# Nanobody mutations at the surface of an LSM domain protein

The target is an LSM domain protein.

Target sequence: MTYDEVKRFLHKKIIVTDIDGNRIKGIFTNTVSEYDTSSGKEEIELDAGKVFYGIPLDEIKDIIEIK

Starting nanobody binder, numbered sequentially along the chain: EVQLLESGGGLVQAGDSLRLSCAASGRDPSSYTMGWFRQAPGKEREFVAAIVWRRGITYYADSVKGRFTISRDNAKNTVYLQMNSLKPEDTAIYYCAAAEPPDIDKFTDPSYVDYWGQGTQVTVSS

Computed backbone of the complex, before any changes:
Amino acid sequence: MTYDEVKRFLHKKIIVTDIDGNRIKGIFTNTVSEYDTSSGKEEIELDAGKVFYGIPLDEIKDIIEIK
Amino acid sequence: EVQLLESGGGLVQAGDSLRLSCAASGRDPSSYTMGWFRQAPGKEREFVAAIVWRRGITYYADSVKGRFTISRDNAKNTVYLQMNSLKPEDTAIYYCAAAEPPDIDKFTDPSYVDYWGQGTQVTVSS
């Protein structure tokens, strides 16, 4: 996905479906530029409670908002 | 069939930084999740951070988020843990770990880890 496609989900509770079909649930807390990530790619930050994820945008197939 | 060689532990003061390294040998790590666990005396081994090697997906325990950063070097088959703003409660033996779990988040459970390093002591004094 692109930044323009993901930005509307910022601060929302979401499910990310990655390109392999894995589903990761959490709150979309931040975007991180490619210069600040270990991947060298733009990422989203996802708060899943006990764990925080950094997911490169090109690893994301789809996002849905949940309550 | 995978060997994990850790380095970089030591004694530091609260607020200091330290970088741990874990070199993988025996197999190409490209299909693995690699990461770090830690164990304080009298406590269970707990998840710290992981990276899905091929995809670059990273994840962190809540207690270290914003202070620790995991990264990899493909050319050296090495994972790094940059630990900033260290606290006395970060004192533990830090273990490198590797696995190919069916779900991304299962690596946080030590029972799903396939390979462990020897451990490196990190001690943070107040």

All structures and effects described here come from computation and, however plausible, have not been checked by experiment.

## The CDR2 strand

Q: What does T58H, in the binder's CDR2, do to the starting design?

A: It is predicted to boost binding. The binder's T58 makes a backbone-to-backbone hydrogen bond with G54, on a target strand. H58 keeps that bond and also rests against G54. Glycine has no side chain, so the histidine ring probably gains by covering exposed backbone. This candidate becomes the current lead.

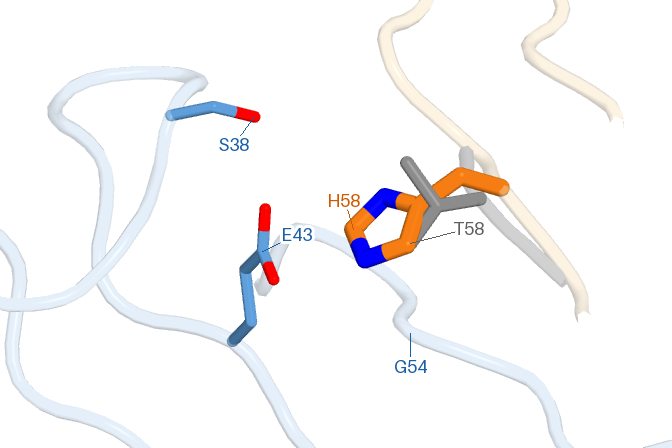
T58H beside target S38, E43 and G54, with the old side chain in gray, the new one in orange and target residues in blue. Throughout, dashed lines are the polar contacts of just the one model drawn; the text goes by what most predictions agree on, which may be fewer bonds.

Q: How does Y59M, at the next binder position, compare with the current lead?

A: Predicted binding is about the same. The binder's Y59 lies against target V51 and Y53, and methionine reaches both as well. This patch seems to accept a sizeable nonpolar side chain without requiring a ring. The current lead keeps Y59.

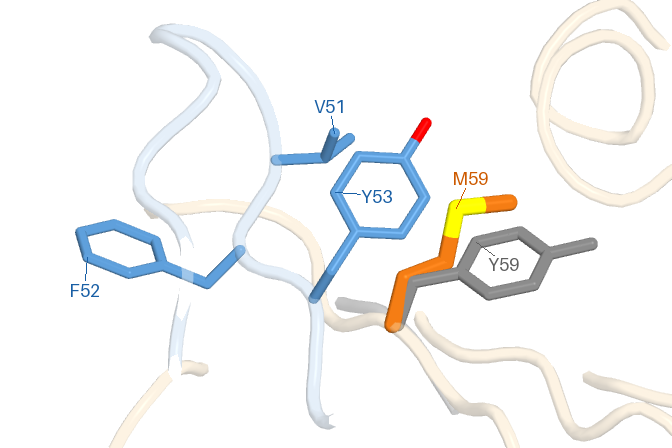
Y59M with target V51, F52 and Y53.

Q: What follows from G56K in CDR2?

A: The mutation is predicted to diminish binding. The binder's G56 only grazes target E43, G54 and P56. Lysine reaches target S39, and the binder's H58 gains a hydrogen bond to target E43. Added contacts do not explain the decline, though a flexible charged chain with no salt bridge may be costly to hold here. G56 stays.

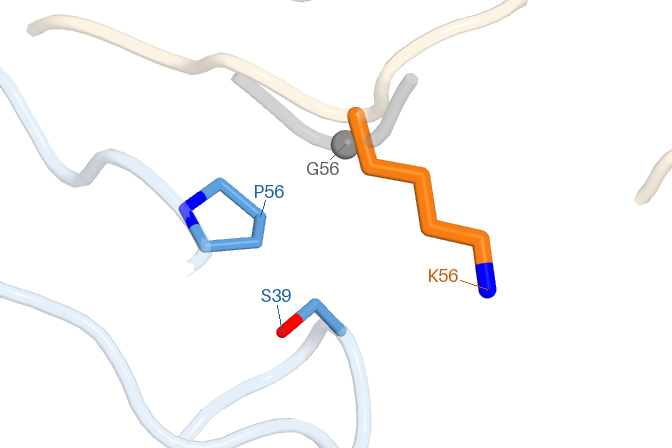
G56K with target S39 and P56.

Q: How does the binder fare with G56Y, H58M and Y59E together?

A: They are predicted to diminish binding sharply, and the model cannot place the binder with confidence. The candidate replaces the histidine covering target G54 and puts a charge where tyrosine met target V51 and Y53, while adding bulk at binder position 56. Any of these could contribute, and none is kept.

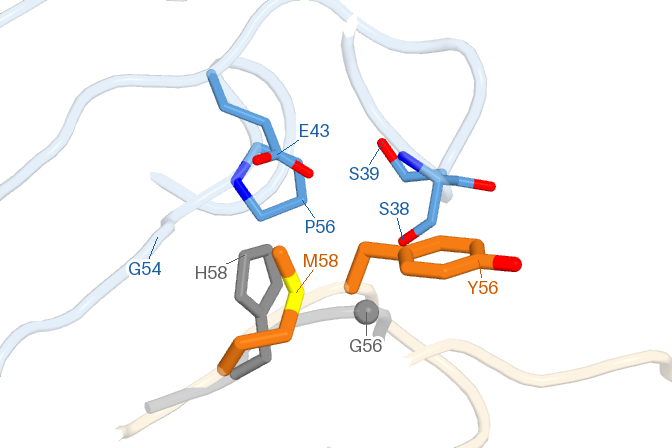
G56Y and H58M, overlaid on the earlier design's pose, with target S38, S39, E43, G54 and P56.

## The acidic patch and the CDR3 flank

Q: What happens when R55L in CDR2 is combined with D103Y and T108L in CDR3?

A: Binding is expected to diminish. The binder's R55 forms salt bridges with target D18, D20 and E59. Leucine touches all three, along with I19, but cannot offset their charge. In CDR3, Y103 loses the faint contact that D103 had with target N22, while L108 settles against target V51.

The binder's R54 gains a salt bridge to target D20, and its I57 shifts from target E59 to D18 and I24. Losing the R55 salt bridges is a plausible cause of the decline, but it is not tested separately. The current lead stands.

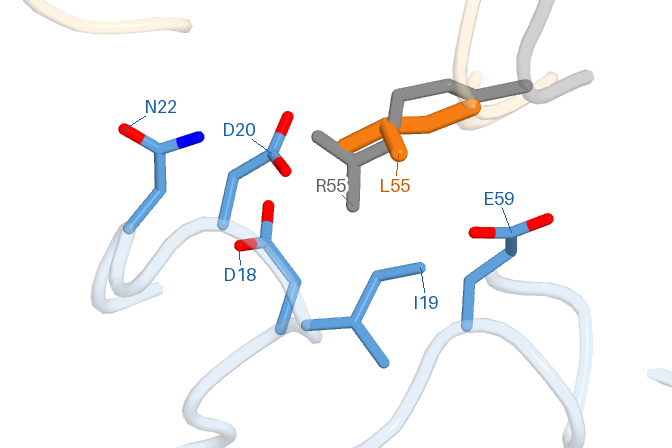
R55L with target D18, I19, D20, N22 and E59.

Q: What is the effect of M34V in CDR1 together with I104L in CDR3?

A: The pair is predicted to boost binding. Neither methionine nor valine at binder position 34 makes lasting contact with the target, and L104 leans on target I24 just as I104 does. The contacts therefore leave the gain unexplained. A subtler fit or a change within the nanobody is possible, and neither mutation can take the credit alone. Both enter the current lead.

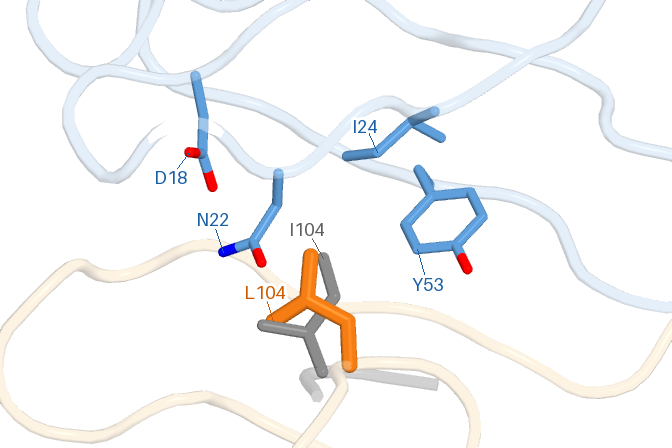
I104L with target D18, N22, I24 and Y53.

Q: What comes of the reversal H58T, paired with K106Y in CDR3?

A: This candidate is predicted to diminish binding. The binder's T58 keeps the backbone pairing with target G54 and adds another hydrogen bond to that backbone, but the ring's close contact is gone. Binder position 106 has no stable target contact before or after.

Elsewhere, the binder's L104 and D105 engage target Y53, its I70 backbone bonds to target S38, and its R55 sits less snugly against target D20. The result agrees with the earlier preference for histidine, although K106Y may contribute. Neither mutation is retained.

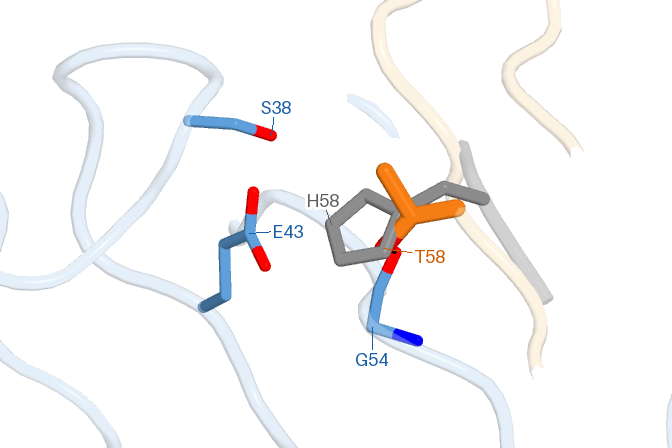
H58T with target S38, E43 and G54.

Q: What does T108I in CDR3 do on its own?

A: It leaves predicted binding essentially unchanged. Threonine and isoleucine both merely brush target V51, so the more hydrophobic side chain probably buries little extra surface. The current lead keeps T108.

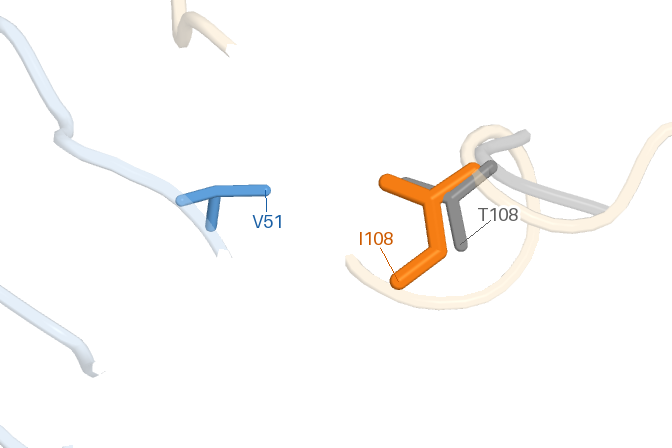
T108I with target V51.

## The CDR2 turn

Q: How does G56F compare with the current lead?

A: A boost in binding is predicted. Where the binder's glycine only skims target G54 and P56, phenylalanine nestles against target S39, K41 and P56. The backbones of the binder's F56 and I57 both gain hydrogen bonds to target E59. The binder's R55 loses its hold on target D18 and moves toward I19, keeping its salt bridge to D20.

An uncharged ring suits a proline and the hydrocarbon part of a lysine, which may explain why it does better than K56. F56 joins the current lead.

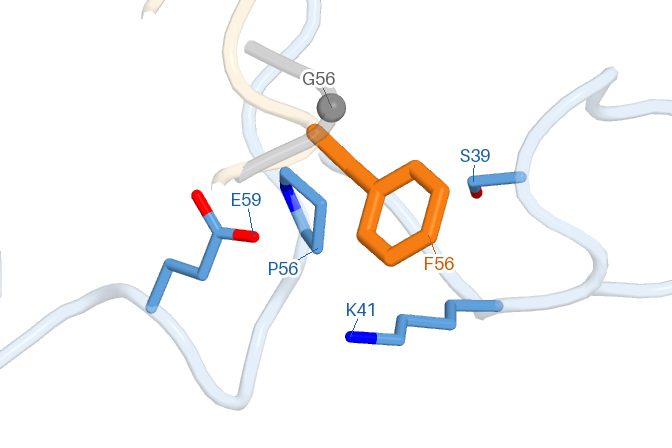
G56F with target S39, K41, P56 and E59.

Q: What results from R55Y, L104F and T108I together?

A: Predicted binding is greatly diminished, and no reliable arrangement of the complex emerges. Tyrosine removes the charge that paired the binder's R55 with target D20. Phenylalanine needs more room where the binder's L104 meets target N22, I24 and Y53. Since T108I made little difference alone, the other two are the likelier causes. The candidate is dropped.

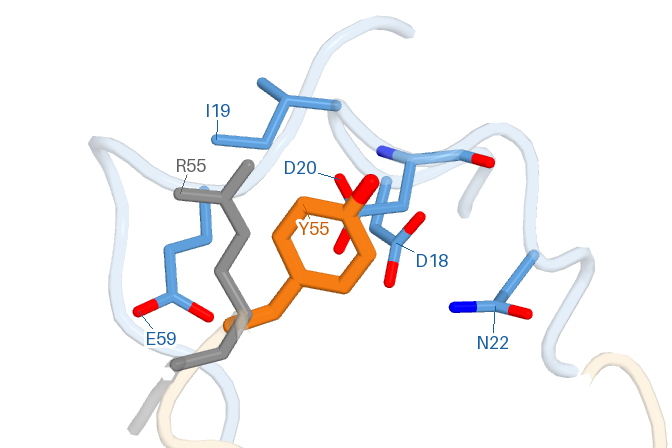
R55Y, overlaid on the earlier design's pose, with target D18, I19, D20, N22 and E59.

Q: What does the conservative mutation R55K do?

A: It is predicted to diminish binding. The binder's R55 touches target I19 and E59 and pairs with D20. Lysine forms salt bridges with D18, D20 and E59, and the binder's H58 gains a hydrogen bond to target E43.

However, the binder's F56 leaves target P56, and both F56 and I57 lose their backbone bonds to target E59. The new salt bridges appear to come at the expense of the neighbouring turn's fit. R55 stays.

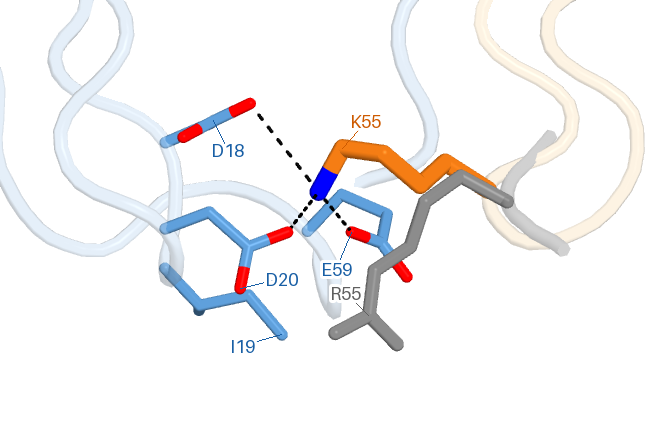
R55K with target D18, I19, D20 and E59.

Q: And R55I combined with Y59F?

A: Here the model predicts diminished binding. The binder's I55 lies against target D18, I19, D20 and E59 with no charge to complement the acids. Its F59 contacts target Y53 as the tyrosine does.

The binder's R54, I57 and H58 pick up contacts with target D20, D18 and E43, respectively, but its F56 loses target K41, P56 and the bond to E59. The lost charge and unsettled turn suggest R55I is responsible, without isolating it. The current lead is unchanged.

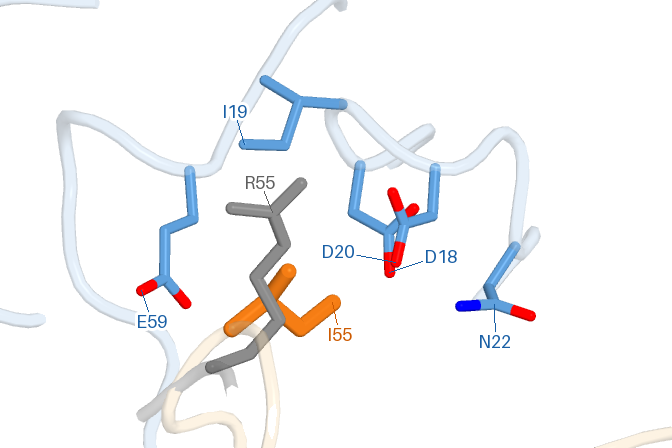
R55I with target D18, I19, D20, N22 and E59.

## Where CDR2 and CDR3 meet the target strands

Q: How do F56Y, I57W and L104K act together?

A: They are predicted to diminish binding severely, leaving the binder's position uncertain. In the current lead, the binder's I57 fits against target I24 and I55, and its L104 also touches I24. Tryptophan could crowd this nonpolar patch, lysine brings a charge to it, and tyrosine adds a hydroxyl to the ring beside target P56. Their effects cannot be separated, and none is carried forward.

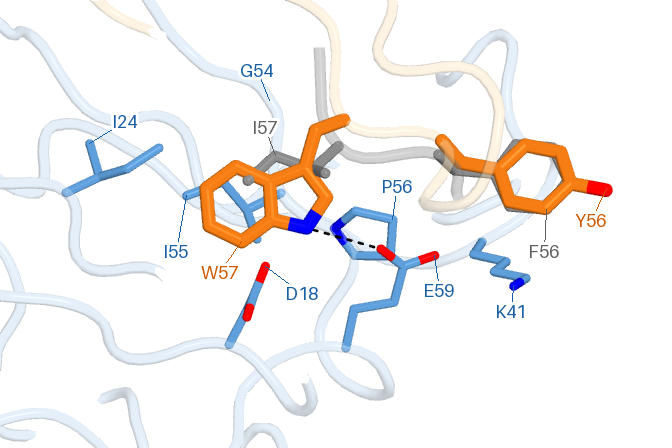
I57W and F56Y with target D18, I24, K41, I55, P56 and E59.

Q: What about I57E, Y59F and L104G?

A: Binding is predicted to hold roughly steady. The binder's E57 keeps the contact with target I55 and the backbone bond to target E59, but leaves I24 and brings negative charge close to D18 and E59. The binder's G104 gives up its side-chain contacts and makes a backbone hydrogen bond to target Y53, while F59 touches target V51 and Y53.

In the binder's framework, Y60 gains contacts with target E45 and F52, and D62 loses its backbone bond to target K50. Gains may offset losses, so no single mutation is shown to be harmless. The current lead remains.

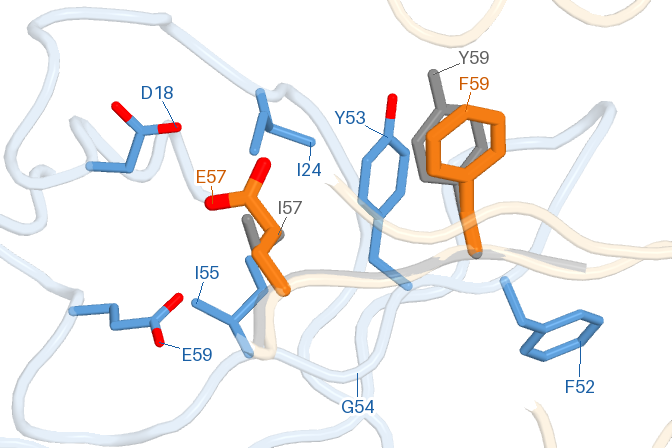
I57E and Y59F with target D18, I24, Y53, I55 and E59.

Q: What is the effect of I57R alone?

A: It is predicted to diminish binding greatly. The binder's R57 forms salt bridges with target D18, D20 and E59, and keeps the I55 contact and the backbone bond to E59. It loses target I24, while the binder's L104 loses target N22 and its D105 gains a hydrogen bond to target Y53.

These contacts do not readily explain so large a drop, especially as the E57 candidate also lost I24. A long positive side chain may compete with the binder's R55 for the same acids. I57 stays.

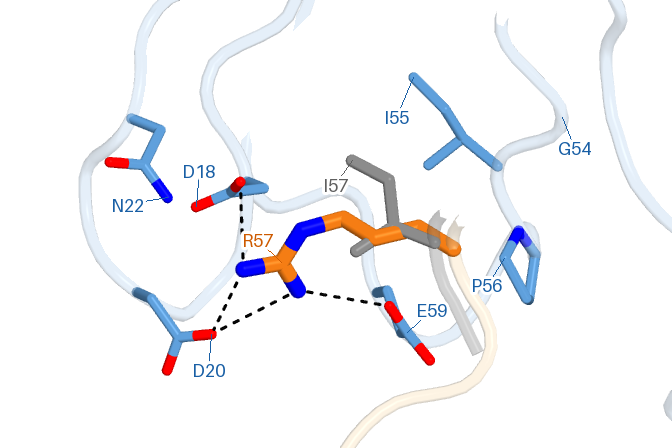
I57R with target D18, D20, N22, I55 and E59.

Q: What happens with R55K, F56G and the CDR3 mutation F107L together?

A: The combination is predicted to boost binding. The binder's K55 forms salt bridges with target D18, D20 and E59, where R55 paired only with D20. G56 gives up the ring's contacts, and the turn's backbone bonds to target E59 disappear, as does the bond from the binder's D62 to target K50. The binder's I57 now rests against target E59, and its Y59 regains target V51. Binder position 107 has no lasting target contact with either side chain.

Lysine may work better beside glycine, where there is no ring placement to disturb, but F107L could also act indirectly. All three mutations are kept.

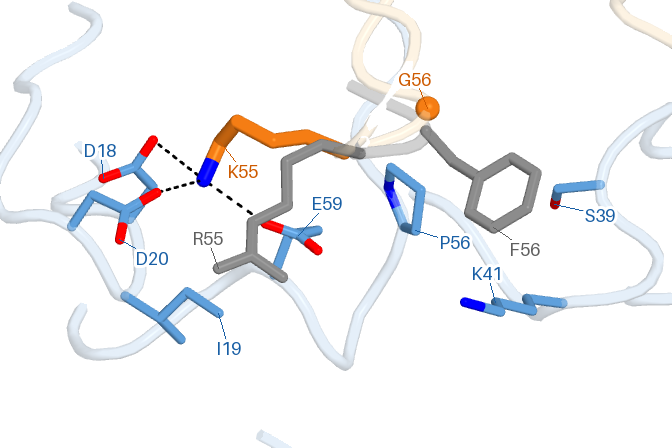
R55K and F56G with target D18, I19, D20, S39, K41, P56 and E59.

## What the target wants from a binder

This last candidate is the best overall, with predicted binding far above that of the start and a confidently modelled interface. It carries M34V, R55K, T58H, I104L and F107L.

Final sequence: EVQLLESGGGLVQAGDSLRLSCAASGRDPSSYTVGWFRQAPGKEREFVAAIVWRKGIHYYADSVKGRFTISRDNAKNTVYLQMNSLKPEDTAIYYCAAAEPPDLDKLTDPSYVDYWGQGTQVTVSS

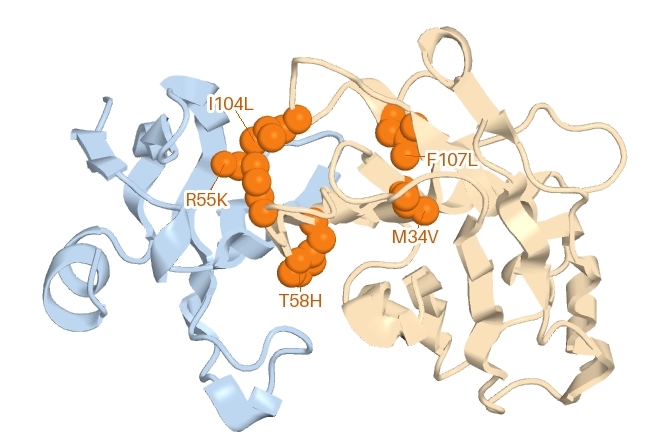
The final complex, with the target in pale blue, the binder in pale orange and side chains that differ from the start as orange spheres.

The predictions favor a binder that pairs along the target's strand, with backbone bonds from binder positions 58 and 60 to target G54 and F52. Histidine is preferred to threonine at 58, and tyrosine or methionine at 59 covers target V51 and Y53. The framework contributes too: binder F47 meets target V51, K65 pairs with target E45, and the I70 backbone bonds to target S38.

The target's D18, D20 and E59 favor positive charge at binder position 55, supported by R54. Positions 55 and 56 are best chosen together, since arginine does better beside phenylalanine while the best design has lysine beside glycine. Medium-sized aliphatic side chains suit binder position 57, against target I55, and position 104, against target N22 and I24, although neither appears indispensable.

The predictions argue against lysine at binder position 56 and especially arginine at 57, despite its salt bridges. Every candidate with an uncharged residue at 55 or tyrosine at 56 also does worse, though always in the company of other mutations.